A helical minibinder for secreted chorismate mutase from Yersinia pestis

Target, the secreted chorismate mutase: QQCGQTAPLINERLSYMKDVAGYKAENHLPIEDRIQEEKVINSAMAQAESLGLNGESIKPLMVAQINAAKAIQYRYRADWLSQPEPGWQPKPLDDVRANIGELSTKILEQIAEELKTCKPAEMGDKAHFINTIRQHNLTSADVEAIFSTFNQVKLK

Starting binder, 93 residues: SPEEEFDREELDRMEDTLDNLEQMVRSSRRRIEEGDEEMADTQFYTLATIKGVLKKMIRFARRRFSEGNRRARRVLEWIRRILEETEETLAMR

Modelled complex:
Amino acid sequence: QQCGQTAPLINERLSYMKDVAGYKAENHLPIEDRIQEEKVINSAMAQAESLGLNGESIKPLMVAQINAAKAIQYRYRADWLSQPEPGWQPKPLDDVRANIGELSTKILEQIAEELKTCKPAEMGDKAHFINTIRQHNLTSADVEAIFSTFNQVKLK
Amino acid sequence: SPEEEFDREELDRMEDTLDNLEQMVRSSRRRIEEGDEEMADTQFYTLATIKGVLKKMIRFARRRFSEGNRRARRVLEWIRRILEETEETLAMR
Repeated sequence: QQCGQTAPLINERLSYMKDVAGYKAENHLPIEDRIQEEKVINSAMAQAESLGLNGESIKPLMVAQINAAKAIQYRYRADWLSQPEPGWQPKPLDDVRANIGELSTKILEQIAEELKTCKPAEMGDKAHFINTIRQHNLTSADVEAIFSTFNQVKLK
Repeated sequence: SPEEEFDREELDRMEDTLDNLEQMVRSSRRRIEEGDEEMADTQFYTLATIKGVLKKMIRFARRRFSEGNRRARRVLEWIRRILEETEETLAMR
């Protein structure tokens, strides 16, 4: 079984945030949706518990990922003010949300597996996260926040 | 006119973005004031992000819209208020 695979999954999930931003811009929808964000967090905590993770320890990581996702979206909205992309079109939001949901599950499963079967050094250090989680409009500071909270996740 | 419609759409997008940024700043401030030490660094990183975005928006609006555009002036004042709140919150660190 492969260790150090949580960061690539997080990167893949974040790769959809341009599409999310584009859809919201086209439809005049708010980027922040606190009710939906709480539902996502609560669902992830419950799912984490079913996988043998301490659900409370997962919450900071979920918040960091949501904040990074919103940061990407805000930065694209600012970029598009001066640098529009008229030929580009976002993927349909339902498809994007389905992929994000699947990746969210895979991320929790991967963390649970790595905590059971990998040495801490094999799960990735800060440099691994920064070099692996790379998206336009995502900064190393954003990734450091994700890494810091990833480090807090514990088994039950 | 096409030009007026384009200006209106740009200002609409700025206002939509500002509303979202304002909510995010206030949410982050509330979390910091509630004393959530384990998430404090994350909130300060988020606020630093918003500060950068607001500064970009100011530069864009100053270049794009004339001094006489009343709606653009109100948007700029709104950006400055949010930026002030963001900087005040960052100083709580």

The site is largely helical. Target residues Ala71, Tyr74, Ala78 and Leu81 form a mostly nonpolar strip bordered by Arg77, Asp79 and Ser82, and beside it runs a more polar stretch from His28 to Arg34. The binder lays its first and second helices across this surface. All structures and binding outcomes here are predictions from modeling, not measurements. Each mutant is made from, and compared with, the best design so far, called the template.

1. N20D, in helix 1, is expected to hurt binding. The binder's Asn20 rests against target Pro30, whereas the aspartate hydrogen-bonds to target His28 and the binder sits in a different pose. A charge beside this loop may favor a poorer overall arrangement, despite the new bond. The starting design remains the template.

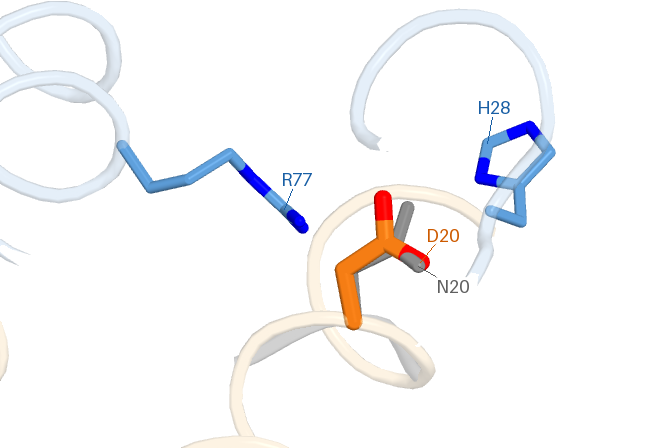
N20D near target His28 and Arg77, with the old binder laid onto the new pose, the old side chain gray, the new one orange and target residues blue. Each close-up shows one of several predicted models, with close polar atoms joined by dashes; the text goes by what most predictions agree on, which may be fewer bonds.

2. L21Y and S27Y, both in helix 1, leave predicted binding about the same. Neither original side chain holds a steady contact. Tyr21 lies against target Tyr74 and Arg77 and hydrogen-bonds to the Tyr74 backbone, while Tyr27 meets target Arg34. Losses elsewhere, including the bond from binder Asp16 to target His28, may offset these additions. Neither mutation is kept.

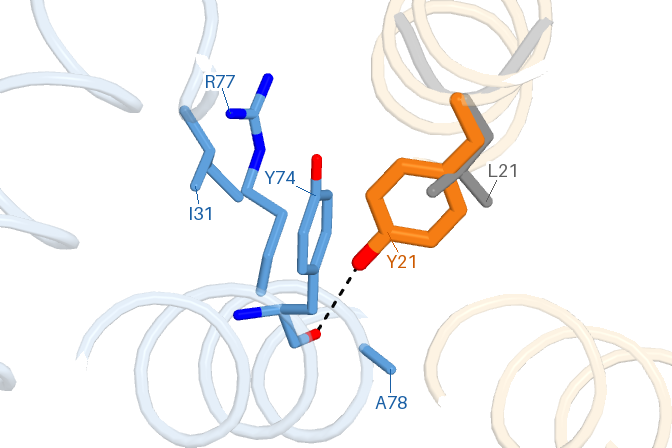
L21Y among target Ile31, Tyr74, Arg77 and Ala78, with the old binder laid onto the new pose.

3. E10H with S27Q is computed to be neutral. In helix 1, Glu10 only grazes target Leu81, while histidine packs against it and bonds to its backbone. Gln27 reaches target Arg34, but binder Met24 leaves target Tyr74. The added polar contacts may do little more than replace bonds to water, and the template stands.

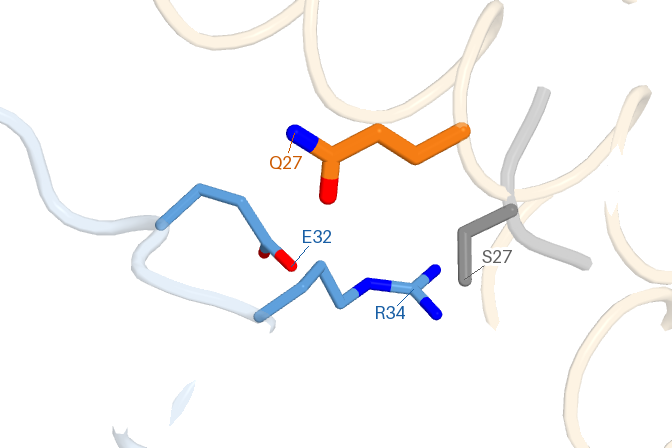
S27Q beside target Glu32 and Arg34.

4. D16T is predicted to bind far more weakly. Asp16, in helix 1, hydrogen-bonds to target His28; with threonine, the binder cannot be placed reliably, so there are no new contacts to read. Threonine removes a charge and branches close to the backbone, and either could matter. The lost bond alone seems an insufficient explanation, since mutant 2 loses it without penalty. Asp16 stays.

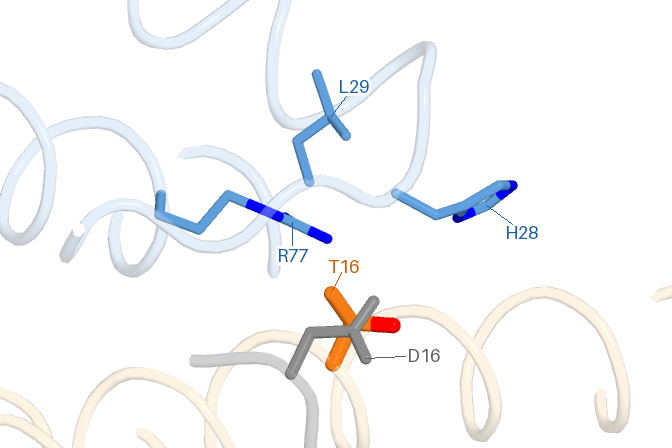
D16T with target His28, Leu29 and Arg77.

5. Q23H makes no appreciable difference to predicted binding. Neither glutamine nor histidine at this helix 1 position engages the target steadily. Contacts do change elsewhere, with binder Asn20 bonding to the backbone of target Glu32, for example, but to no evident benefit. The mutation is dropped.

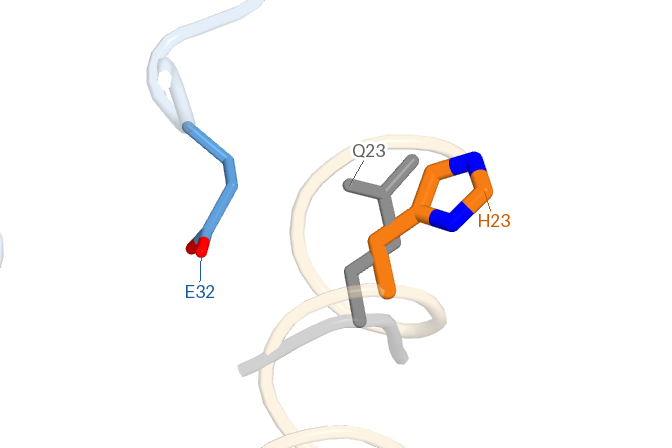
Q23H and target Glu32.

6. T17S is expected neither to help nor to hurt. Thr17, in helix 1, just brushes target Arg77, and serine forms a hydrogen bond to it. The pose shifts, however, and the binder's Met24 and Met57 lose their packing against target Tyr74 and Leu81, respectively. This looks like an even trade, and the template is unchanged.

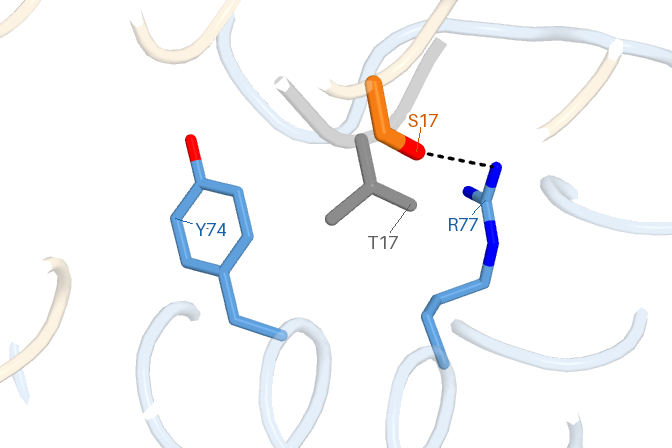
T17S next to target Tyr74 and Arg77.

7. F60I, in helix 2, is computed to be favorable. Both side chains lie against target Leu81 and Ser82, and the one addition is a contact between binder Lys56 and target Ala78. Removing the bulky, rigid ring may let this part of the helix settle more comfortably, although such similar contacts offer only thin evidence. This mutant becomes the template.

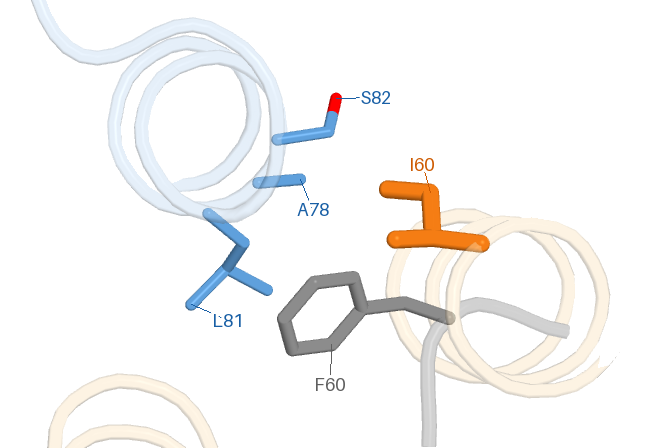
F60I with target Ala78, Leu81 and Ser82.

8. T17F is predicted to bind far more tightly. Where threonine only skims target Arg77 and Leu81, the phenyl ring packs against both and against target Tyr74. Earlier turns of helix 1 also engage, with binder Phe6, Glu10 and Arg13 meeting target Pro84, Ser82 and Leu81, respectively. The ring probably buries nonpolar surface that threonine and serine are too small to cover. Phe17 is carried forward.

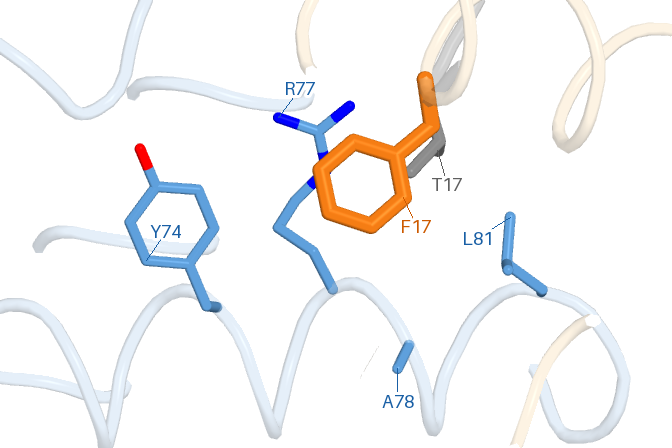
T17F among target Tyr74, Arg77, Ala78 and Leu81.

9. F17Y and R31G together leave computed binding level. Tyr17 packs against target Arg77, Ala78 and Leu81 and bonds to the backbone of target Tyr74, suggesting that either aromatic ring can serve. Further along helix 1, Gly31 removes a positive charge close to target Arg34, but also the packing that binder Arg31 supplies there. Opposing effects could be hidden in the pair, which is not retained.

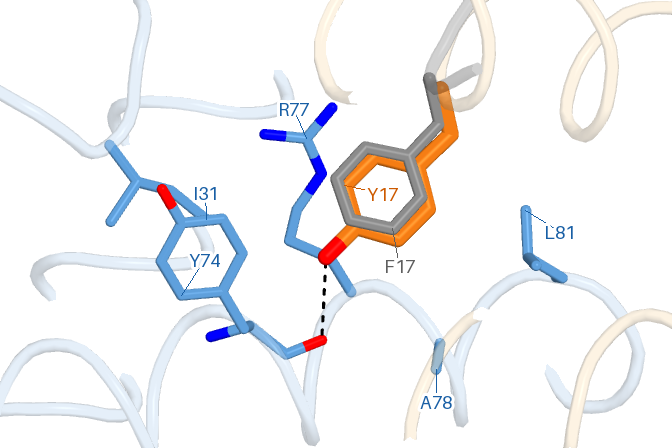
F17Y surrounded by target Ile31, Tyr74, Arg77, Ala78 and Leu81.

10. M39N, in helix 2, has essentially no predicted effect. Neither residue keeps a contact with the target. Elsewhere, binder Gln43 gains a hydrogen bond to target Arg34, while binder Phe6 and Glu10 come away from target Pro84 and Ser82. These indirect changes appear to balance, and the template stays as it is.

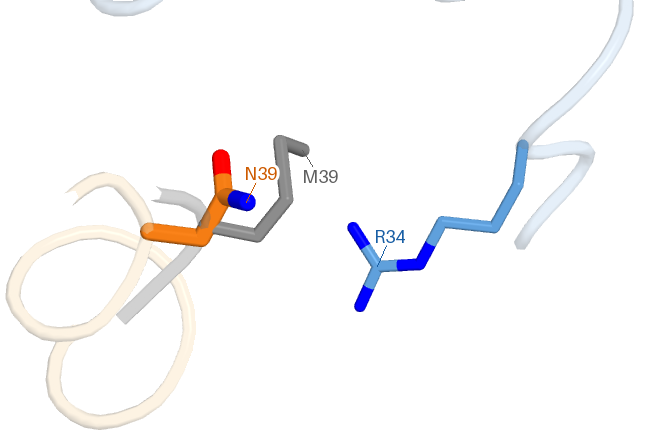
M39N and target Arg34.

11. E10M combined with M39N is expected to help. Binder Glu10 touches target Ser82, whereas methionine covers both Ser82 and Leu81; Asn39 still has no steady partner. Because M39N alone is neutral on the same template, E10M is the likely source of the gain. An uncharged, flexible side chain plausibly suits the leucine surface better than a carboxylate does. Both mutations enter the template.

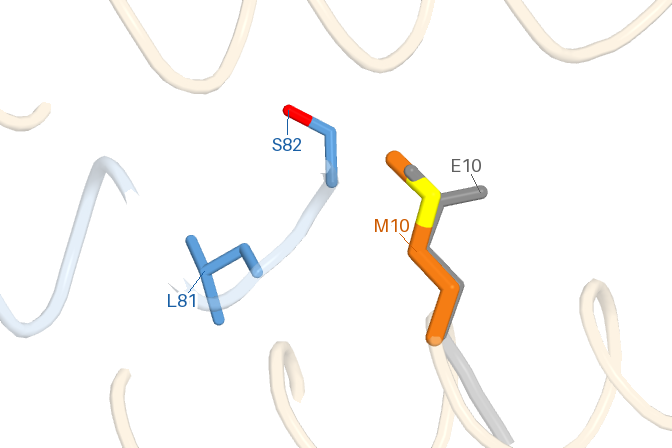
E10M beside target Leu81 and Ser82.

12. I60Q and R63N, in helix 2, are predicted to leave binding much as it is. Gln60 gives up isoleucine's contact with target Leu81 but hydrogen-bonds to target Ser82 and the Ala78 backbone. Binder position 63 stays clear of the target with either residue. Polar bonds apparently can stand in for nonpolar packing at position 60, but the pair is not adopted.

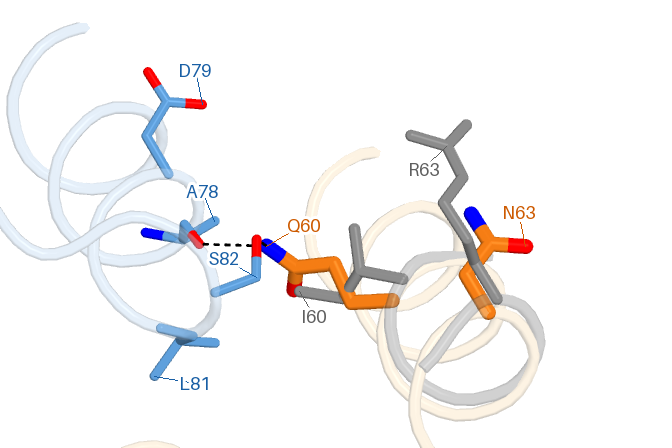
I60Q and R63N with target Ala78, Asp79, Leu81 and Ser82.

13. R31G with I60M is computed to be neither favorable nor unfavorable. Met60 keeps the contacts with target Leu81 and Ser82 and adds Ala78, while Gly31 again removes both repulsion and packing at target Arg34. Binder Ile50 loses touch with target Tyr74. Position 60 seems tolerant of several nonaromatic side chains, and the template keeps Arg31 and Ile60.

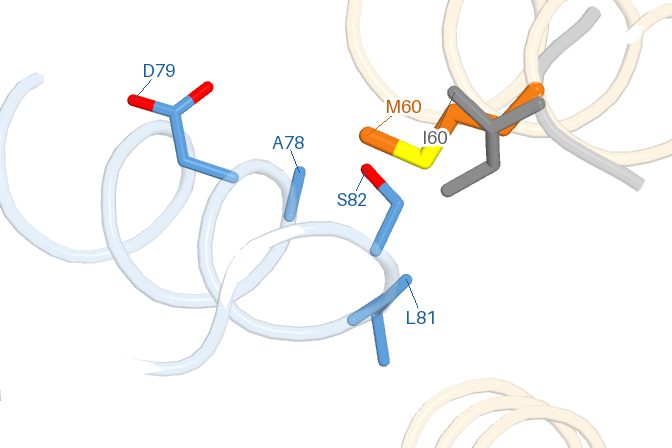
I60M near target Ala78, Asp79, Leu81 and Ser82.

14. T42W is predicted to bind about as tightly as the template. Thr42, in helix 2, has only glancing contact with target Val63, Asn67 and Lys70. Tryptophan spreads across target Arg34, Glu37, Ile41 and Val63 and hydrogen-bonds to Asn67. The contacts do not explain why so much broader a footprint brings no gain. Threonine is retained.

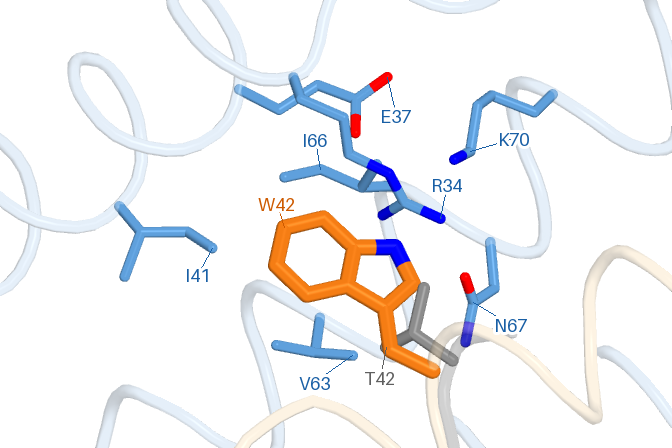
T42W among target Arg34, Glu37, Ile41, Val63, Ile66, Asn67 and Lys70.

15. M10V and I50Y produce little change in expected binding. Val10 touches target Leu81 and Ser82 just as methionine does, consistent with nonpolar character mattering more than length. In helix 2, Tyr50 preserves the contact with target Tyr74 and adds a hydrogen bond to target Glu32. Possibly offsetting that, binder Arg13 loses its bond to the target Trp80 backbone and binder Val53 leaves target Ala78. Neither mutation goes forward.

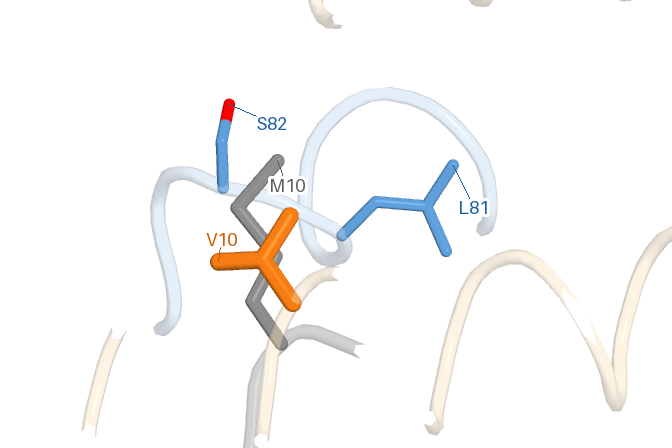
M10V next to target Leu81 and Ser82.

16. M24T with Q43Y is computed to be slightly favorable. Thr24, in helix 1, rests against target Glu32 as methionine does, and Tyr43, in helix 2, reaches target Arg34 where glutamine has no steady contact. Binder Asp16 gains a salt bridge to target Arg77, while binder Arg31 stops packing against Arg34. The small gain cannot be assigned to either mutation alone, and both join the template.

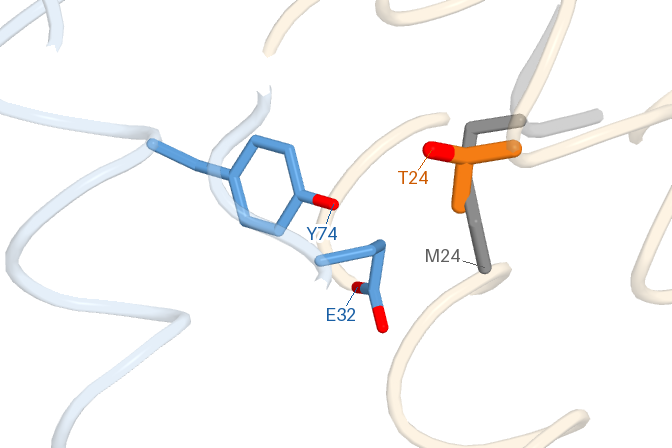
M24T with target Glu32 and Tyr74.

17. T89I, in helix 3, is expected to be neutral. Neither side chain reaches the target. Around target Arg34, binder Arg31 and Asn39 make contact as Tyr43 lets go, which suggests that this arginine can exchange partners at little cost. The mutation is left out.

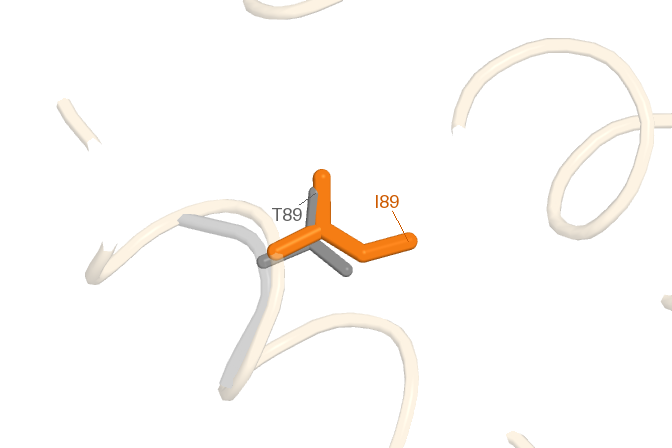
T89I, with no target residue close enough to be drawn.

The best design overall is mutant 16, which carries E10M, T17F, M24T, M39N, Q43Y and F60I. It is predicted to bind far more tightly than the starting binder, and its interface is modeled with confidence.

Final binder: SPEEEFDREMLDRMEDFLDNLEQTVRSSRRRIEEGDEENADTYFYTLATIKGVLKKMIRIARRRFSEGNRRARRVLEWIRRILEETEETLAMR

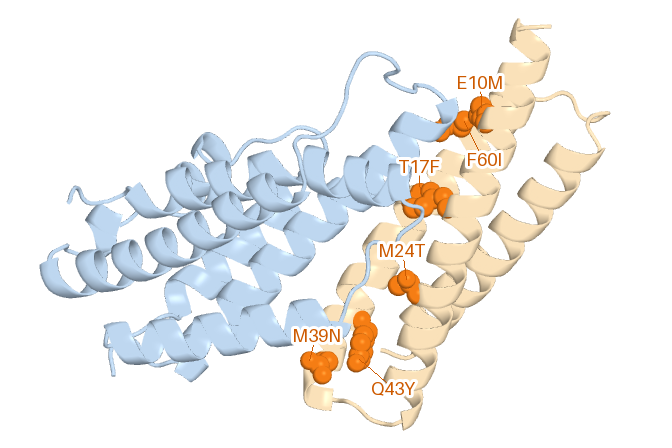
The whole final complex, with the target pale blue, the binder pale orange and the side chains that differ from the start as orange spheres.

The predictions chiefly favor nonpolar coverage of the target from Tyr74 to Leu81. Binder position 17 does best with an aromatic ring: phenylalanine gives the largest predicted gain, and tyrosine appears to substitute. Position 10 favors a nonpolar side chain, methionine or apparently valine, against target Leu81 and Ser82. At position 60, isoleucine is preferred to phenylalanine, with methionine and glutamine tolerated in paired mutations. Binder Met14, Leu21, Thr49, Ile50, Val53 and Met57 complete this patch in the model, although their individual contributions are untested.

Around that core, the favored design has polar partners. Binder Asp16 pairs with target His28 and Arg77, and binder Arg13 bonds to the backbone of target Trp80 and Leu81. From helix 2, Glu38 and Lys56 form salt bridges with target Lys59 and Asp79, and Tyr45 bonds to target Asp142. The predictions favor keeping aspartate at 16 and neutral asparagine at 20, and argue against threonine at 16, aspartate at 20 and a small side chain at 17. Extra contacts around target Arg34 bring little or no computed benefit, so hydrophobic side chains are better placed where helix 1 meets target Tyr74 and Leu81.